The target is competence protein ComK from Sporosarcina.

Target sequence: MKDEISLFISRTLALKSVHSGKYFSKIITMDGIYFSTLKPIDLLNKACLRHHSSKAGRKEAAKELLKYRQKTPFLISDEVGVFPTNGSKNPDCIWIFSHFFDAKRLDSKNTLLTFNNEITINVPVSLYTVTKQKTRLHTLLSHVQYSKNQYISEQSLFGVKEEHTKYDTESTD

Starting minibinder sequence: MELIYLNVRPGGEITLKPVNGPLDEEDLEFAERAFEEHIEEQGAENPEEPLRKAREVIEELRRRRAAQ

This is the structural model for those sequences.
Amino acid sequence: MKDEISLFISRTLALKSVHSGKYFSKIITMDGIYFSTLKPIDLLNKACLRHHSSKAGRKEAAKELLKYRQKTPFLISDEVGVFPTNGSKNPDCIWIFSHFFDAKRLDSKNTLLTFNNEITINVPVSLYTVTKQKTRLHTLLSHVQYSKNQYISEQSLFGVKEEHTKYDTESTD
Amino acid sequence: MELIYLNVRPGGEITLKPVNGPLDEEDLEFAERAFEEHIEEQGAENPEEPLRKAREVIEELRRRRAAQ
């Protein structure tokens, strides 16, 4: 049986604040929409705790690797990460999980995300911002996979080469 | 964590259900607003029909609570 936080980690596409009565989060998932009494930062921290860490620790690790201080994406696990569309204290901030999506410009301040299950989400930031944040998150995910593959390659007596690692990028030479 | 599941499907079915126990009146008031906001965000050409259906679901739940 998977518990609620495990499903949150694996099924969520986007997470945003709401502030109405006792509910503080809107959780857009592959299975529909949930509302939670926990704030987005508390949900994200519980998700990180499931993977033996904290949101603060994951964010600090991401800052160290990316060398950027603002709107820092972070990993919840080796397979799942998130990026914020805005600064995390901005009430319009939406956290986008590391599922595949296409992004299309709606106007200078709005972007449409389309996920594989045909769910669409409007985010209140430019296509450039979405693309930059997605790339930064991909860098974190790729770095974890590269480190694991490099360790395996060293055990097989092959030399360490960055281009030997297969990520979700196109194969090179 | 306390969850409410809300979905409004194209072609008509509207689902509201508790995930972690029965809904109280505060939950139903929230769900009514959340339905309205979600339907508005969808930008449907004819929002009146899904809004009517959502309100019917809420009122039925209210009636069931009042009968207890």
């Amino acid at each position: 049986m998977k518990d609620e936080i495990s499903l949150f980690i694996s099924r969520t596409l986007a997470l945003k604040s709401v502030h109405s009565g006792k509910y503080f989060s809107k959780i857009i998932t592959m299975d529909g929409i949930y509302f939670s009494t926990l704030k987005p930062i508390d949900l994200l921290n519980k998700a990180c705790l499931r993977h033996h860490s904290s949101k603060a620790g994951r964010k600090e690790a991401a800052k160290e690797l990316l060398k950027y201080r603002q709107k820092t994406p972070f990993l919840i696990s080796d397979e799942v990460g998130v990026f914020p569309t805005n600064g995390s204290k901005n009430p319009d901030c939406i956290w986008i999980f590391s599922h595949f999506f296409d992004a299309k410009r709606l106007d200078s301040k709005n972007t449409l995300l389309t996920f594989n299950n045909e769910i669409t989400i409007n985010v209140p930031v430019s296509l450039y911002t979405v693309t930059k944040q997605k790339t930064r998150l991909h860098t974190l995910l790729s770095h974890v996979q590269y480190s694991k593959n490099q360790y395996i390659s060293e055990q097989s007596l092959f030399g360490v080469k960055e281009e030997h690692t297969k990520y979700d990028t196109e194969s090179t030479d | 964590m306390e969850l409410i599941y809300l979905n409004v499907r194209p072609g008509g079915e509207i689902t509201l259900k508790p995930v972690n126990g029965p809904l109280d009146e505060e939950d139903l008031e929230f769900a009514e607003r959340a339905f309205e906001e979600h339907i508005e965000e969808q930008g449907a050409e004819n929002p009146e029909e899904p809004l009517r259906k959502a309100r019917e679901v809420i009122e039925e739940l209210r009636r069931r609570r009042a009968a207890q």

All structures and outcomes here are computed predictions, not assay measurements.

Trial 1 introduces G21→Q and A34→Q into the binder, which is predicted to strengthen binding. In a loop, Q21 now grazes target Y23, where glycine had no stable contact. In the first helix, Q34 rests against target F35, as alanine did. Binder I4 also gains packing against target F35, and binder F30 against target V18. Fuller coverage of this surface may explain the gain, though neither mutation can be credited alone. The variant becomes the incumbent, the design on which the next trial builds.

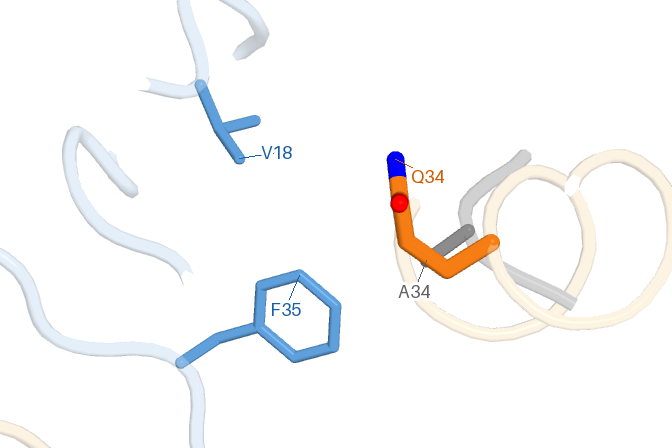
Binder A34→Q beside target V18 and F35, with the old side chain gray, the new one orange and target residues blue. These views use one predicted model apiece and draw its polar contacts as dashes; the discussion ignores those that don't recur across predictions.

In trial 2, the A44→L variant shows reduced predicted binding. Neither side chain at this loop position holds a contact with the target, so the contacts do not explain the loss. The incumbent stays.

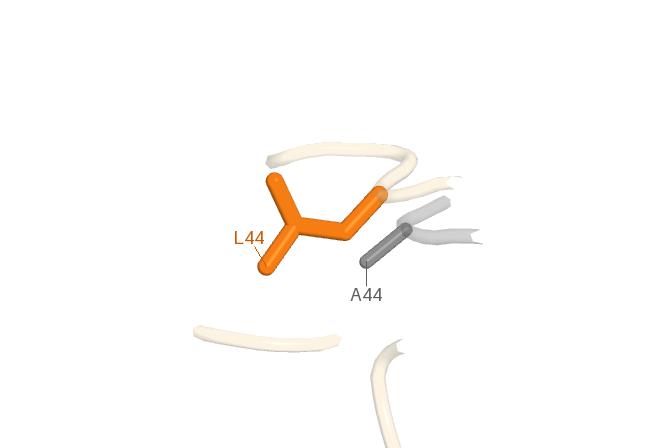
Binder A44→L, with no target residue near enough to draw.

Relative to the incumbent, I4→L and P18→G in trial 3 make the modelled interaction stronger. L4, in the first strand, keeps isoleucine's packing against target Y23 and F35 and its backbone hydrogen bond with F35. Position 18, in the second strand, has no lasting target contact either way. Binder M1 regains a contact with target L43 lost in trial 1, but the contacts otherwise explain little. Both mutations carry forward.

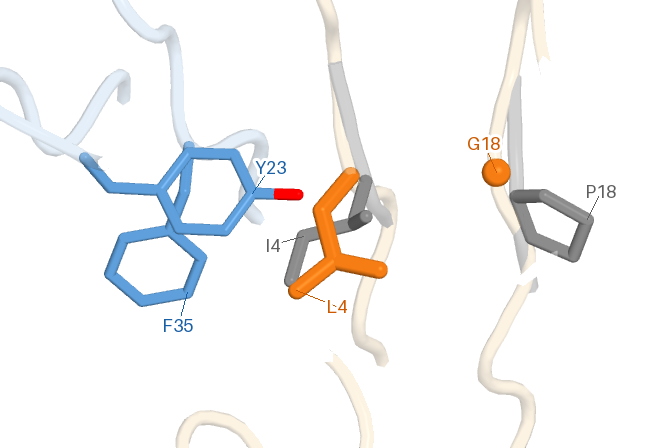
Binder I4→L and P18→G, with target Y23 and F35.

Trial 4 tests Y5→N and L6→H. Predicted affinity falls sharply. In the first strand, Y5 lies against target D31, G32 and Y34 and hydrogen-bonds to the D31 backbone. The smaller N5 packs only against Y34 and bonds to the target I33 backbone instead. H6 keeps leucine's backbone bond to I33 but sets a more polar side chain against target F35. Either change could weaken the packing, and both are dropped.

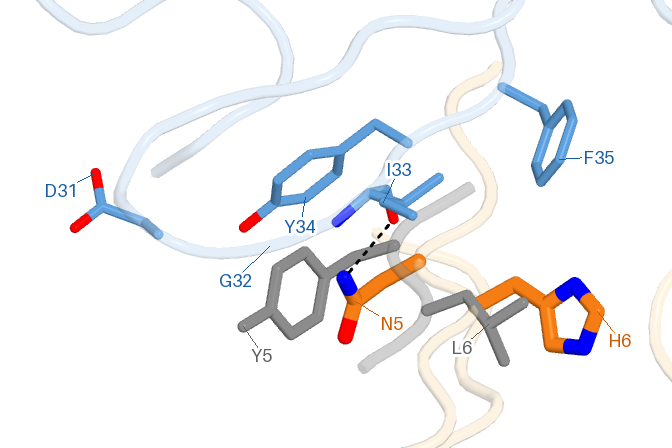
Binder Y5→N and L6→H, with target D31, G32, I33, Y34 and F35.

In trial 5, E2→D with F30→Y is predicted to weaken binding greatly. The shorter loop residue D2 keeps a backbone bond with target T37, but loses glutamate's packing there and its salt bridge to target K22. In the helix, Y30 still meets target S20, Y23 and F35, but no longer V18. Its added hydroxyl may fit poorly near that nonpolar side chain, although the two effects cannot be separated. The incumbent stands.

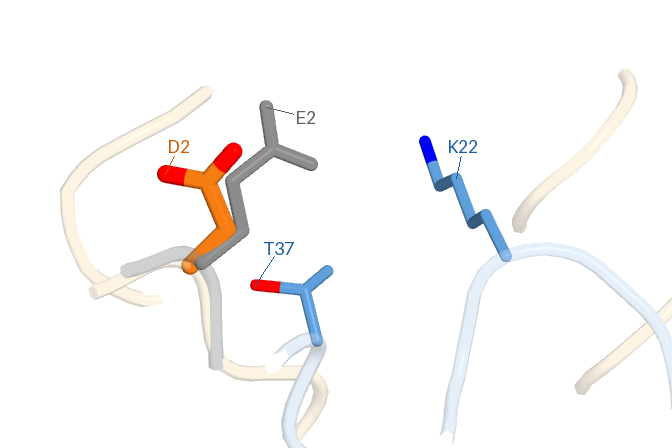
Binder E2→D, with target K22 and T37.

The trial 6 variant, L6→D with F30→L, shows much lower predicted binding. D6 loses both the backbone bond to target I33 and the packing against target F35, while L30 misses target V18. The binder shifts on the target, and its E2 loses the salt bridge to target K22. A charge is costly to bury against hydrophobic residues, which may contribute. Neither mutation is kept.

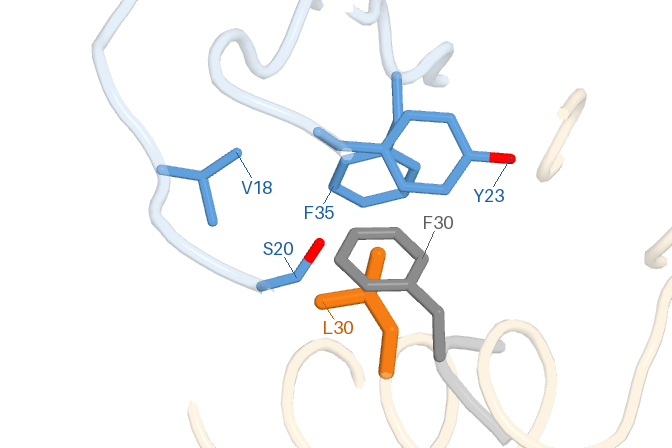
Binder F30→L, with target V18, S20, Y23 and F35.

Compared with the incumbent, N7→V and Q34→A in trial 7 make the computed interaction weaker. N7, in the first strand, sits against target G32, whereas valine only brushes D31 and G32. A34 still touches target F35, but binder L6 stops doing so. Looser packing may outweigh the salt bridges that binder E41 gains to target K16 and K26. The incumbent keeps N7 and Q34.

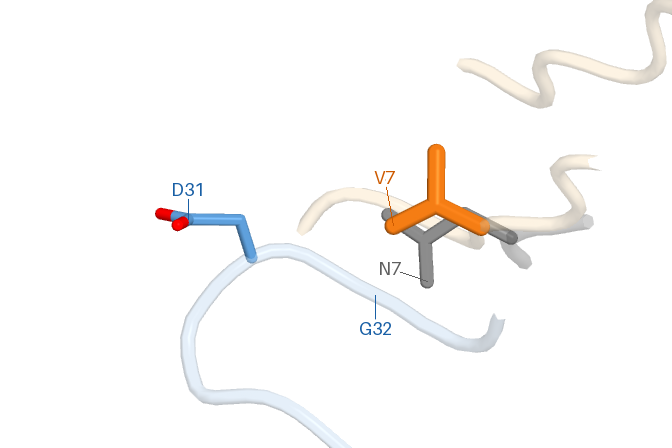
Binder N7→V, with target D31 and G32.

In trial 8, L6→I greatly strengthens predicted binding. Isoleucine preserves the backbone bond to target I33 and the contact with target F35, and adds packing against I33. Its β-branched side chain generally suits strands and probably fits this hydrophobic patch more closely. Binder L3 also gains contact with target Y34, while target Y23 gains a hydrogen bond from binder Q21 and packing from binder D27. The improvement comes even though binder E2 loses its bonds to target K22 and T37. I6 joins the incumbent.

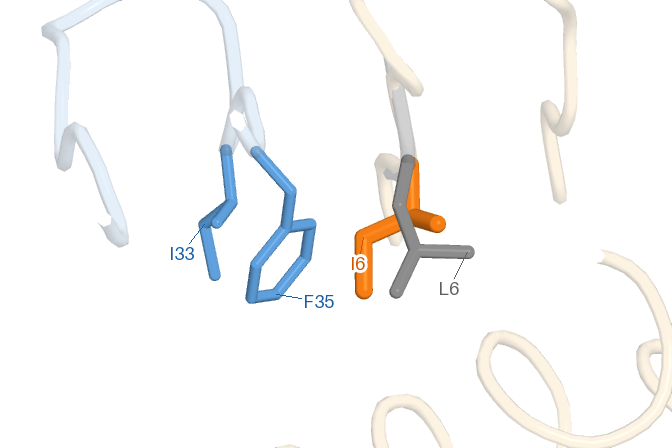
Binder L6→I, with target I33 and F35.

Trial 9 tests E2→N and L3→H. Expected affinity drops steeply. Position 2 only skims the target before and after, though it loses its negative charge. In the first strand, H3 gains a hydrogen bond to target S36 and packing against target I5, but gives up leucine's contact with target Y34. Losing nonpolar cover on that ring is a plausible cause, though not an isolated one. Both mutations are discarded.

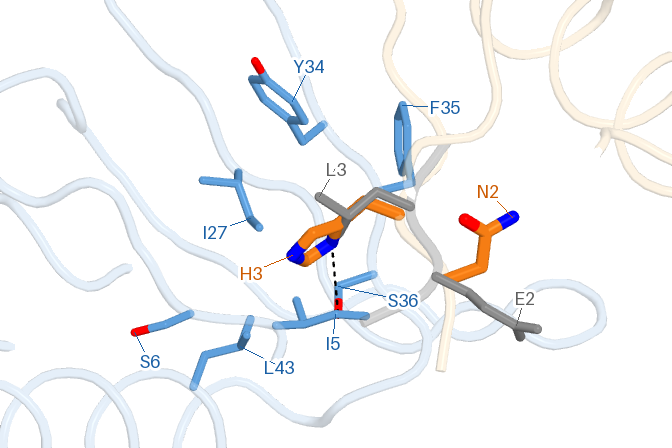
Binder E2→N and L3→H, with target residues including I5, Y34, F35 and S36.

In trial 10, N20→E with D27→Q is predicted to weaken binding substantially. Loop position 20 loses its faint contact with target E4, which glutamate might repel. In the helix, Q27 keeps the hydrogen bond to target Y23 but, being neutral, cannot keep aspartate's salt bridge to target K22. Binder Q21 also loses its bond to Y23. Binder E2 pairs with K22 again, apparently without making up the difference. The incumbent is unchanged.

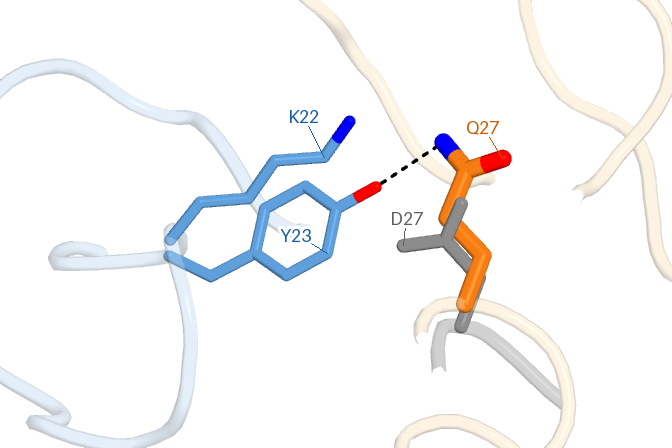
Binder D27→Q, with target K22 and Y23.

The N7→R variant of trial 11 shows reduced binding in the prediction. In the current incumbent, N7 both touches target G32 and hydrogen-bonds to the backbone of target D31. Arginine lies against both residues but loses that bond and forms no salt bridge with D31. This suggests that a short hydrogen-bonding side chain suits this target loop better than a long, positive one. N7 stays.

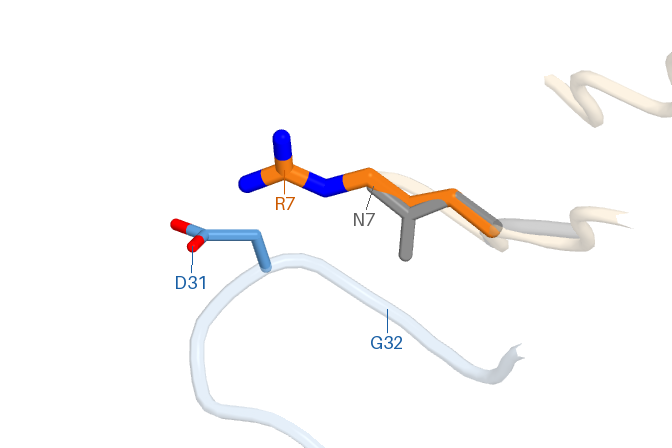
Binder N7→R, with target D31 and G32.

Relative to the incumbent, V19→S and F30→Y in trial 12 make the predicted interaction far weaker. Beforehand, V19 in the second strand lightly touches target Y34, and F30 nestles among target V18, S20, Y23 and F35. The variant cannot be placed reliably on the target, so its contacts are unknown. Both mutations add polarity, and Y30 also featured in the loss in trial 5, but it is not tested alone in either. Neither mutation carries forward.

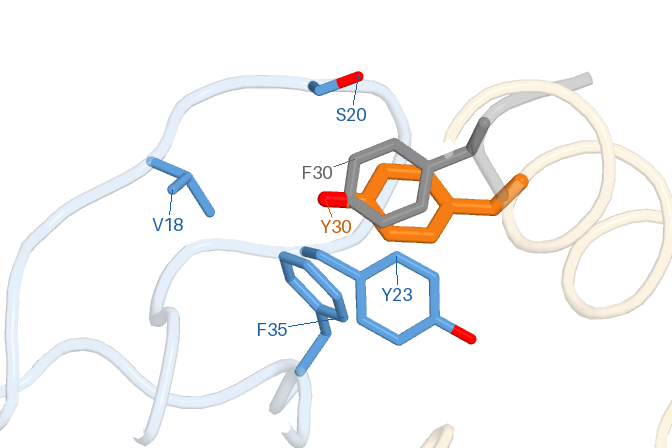
Binder F30→Y, with target V18, S20, Y23 and F35.

Trial 13 tests I6→R and Q34→N. Computed affinity is much worse. Both original residues lean on target F35, and I6 also covers target I33. No dependable arrangement emerges for the variant, so any explanation is tentative. As with aspartate in trial 6, a charge at position 6 probably suits this hydrophobic patch poorly. The incumbent holds.

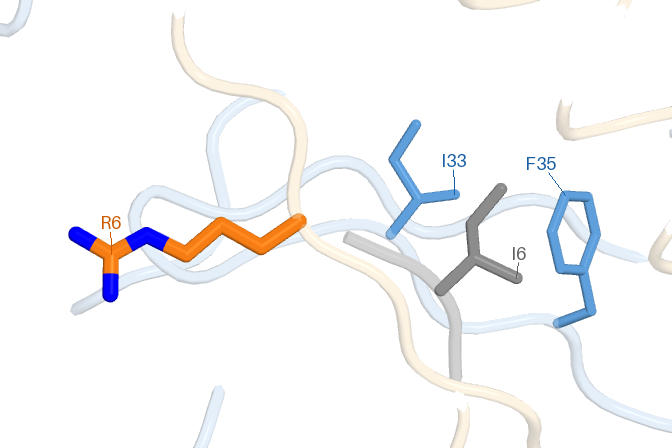
Binder I6→R, with the variant laid onto the earlier design's pose beside target I33 and F35.

In trial 14, N7→Y with Q34→L greatly weakens modelled binding. Y7 spreads over target D31, G32 and Y34 but, like arginine, lacks the hydrogen bond to the D31 backbone. L34 still meets target F35, yet binder L4 loses that contact. Target Y23 also loses its bond from binder Q21 and its packing from binder D27. The new side chains may disturb the surrounding fit, and both are rejected.

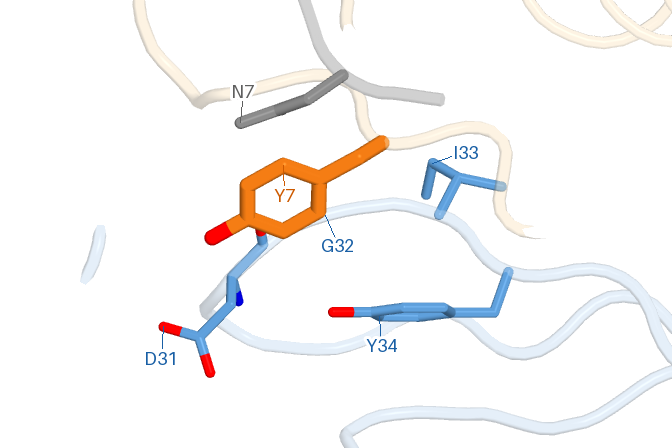
Binder N7→Y, with target D31, G32, I33 and Y34.

In trial 15, the F30→L variant shows sharply reduced predicted binding. Leucine retains contact with target S20, Y23 and F35 but misses V18, as in trial 6. The salt bridge to target K22 passes from binder D27 to D24, and binder H38 leaves target I33. Here the mutation acts alone, suggesting that this site needs the reach and flat face of phenylalanine. F30 stays.

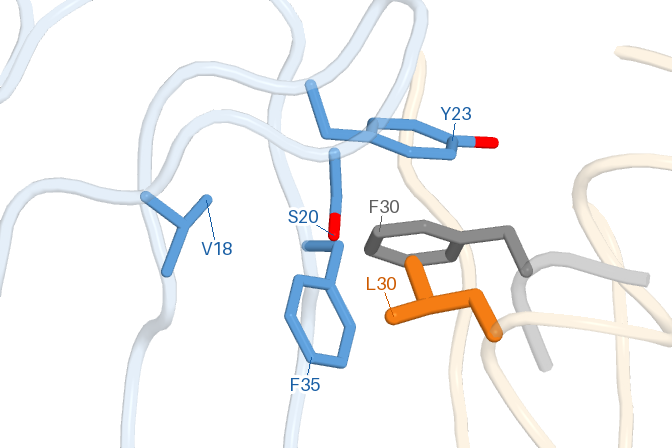
Binder F30→L, with target V18, S20, Y23 and F35.

The best design is the incumbent from trial 8, which carries I4→L, L6→I, P18→G, G21→Q and A34→Q. It is predicted to bind far better than the start, with a confidently modelled interface.

Final sequence: MELLYINVRPGGEITLKGVNQPLDEEDLEFAERQFEEHIEEQGAENPEEPLRKAREVIEELRRRRAAQ

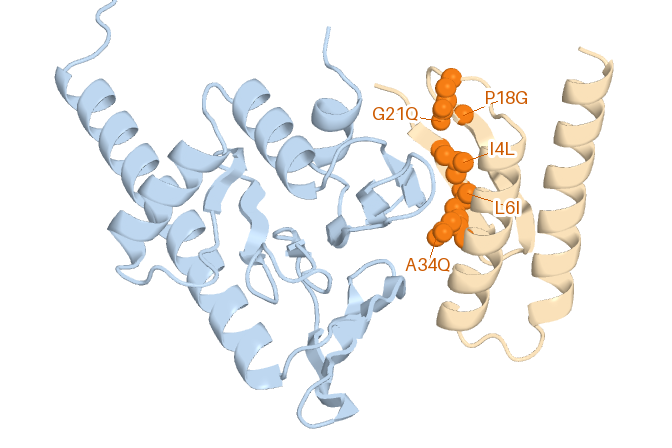
The whole final complex, with the target pale blue, the binder pale orange and side chains that differ from the start as orange spheres.

The predictions favor a binder strand that pairs its backbone with target I33 and F35 and covers the neighboring side chains with L3, L4, Y5 and especially I6. Next along the binder, they favor a short polar N7 that bonds to the target D31 backbone. From the binder helix, they favor F30 against target V18, S20, Y23 and F35, and an acidic D27 beside target K22 and Y23, both of which binder Q21 also hydrogen-bonds.

Single mutations argue against leucine at binder positions 30 and 44 and arginine at 7. With less certainty, paired mutations argue against polar or charged residues at 3 and 6, a small residue at 5, valine or tyrosine at 7, a neutral residue at 27 and tyrosine at 30.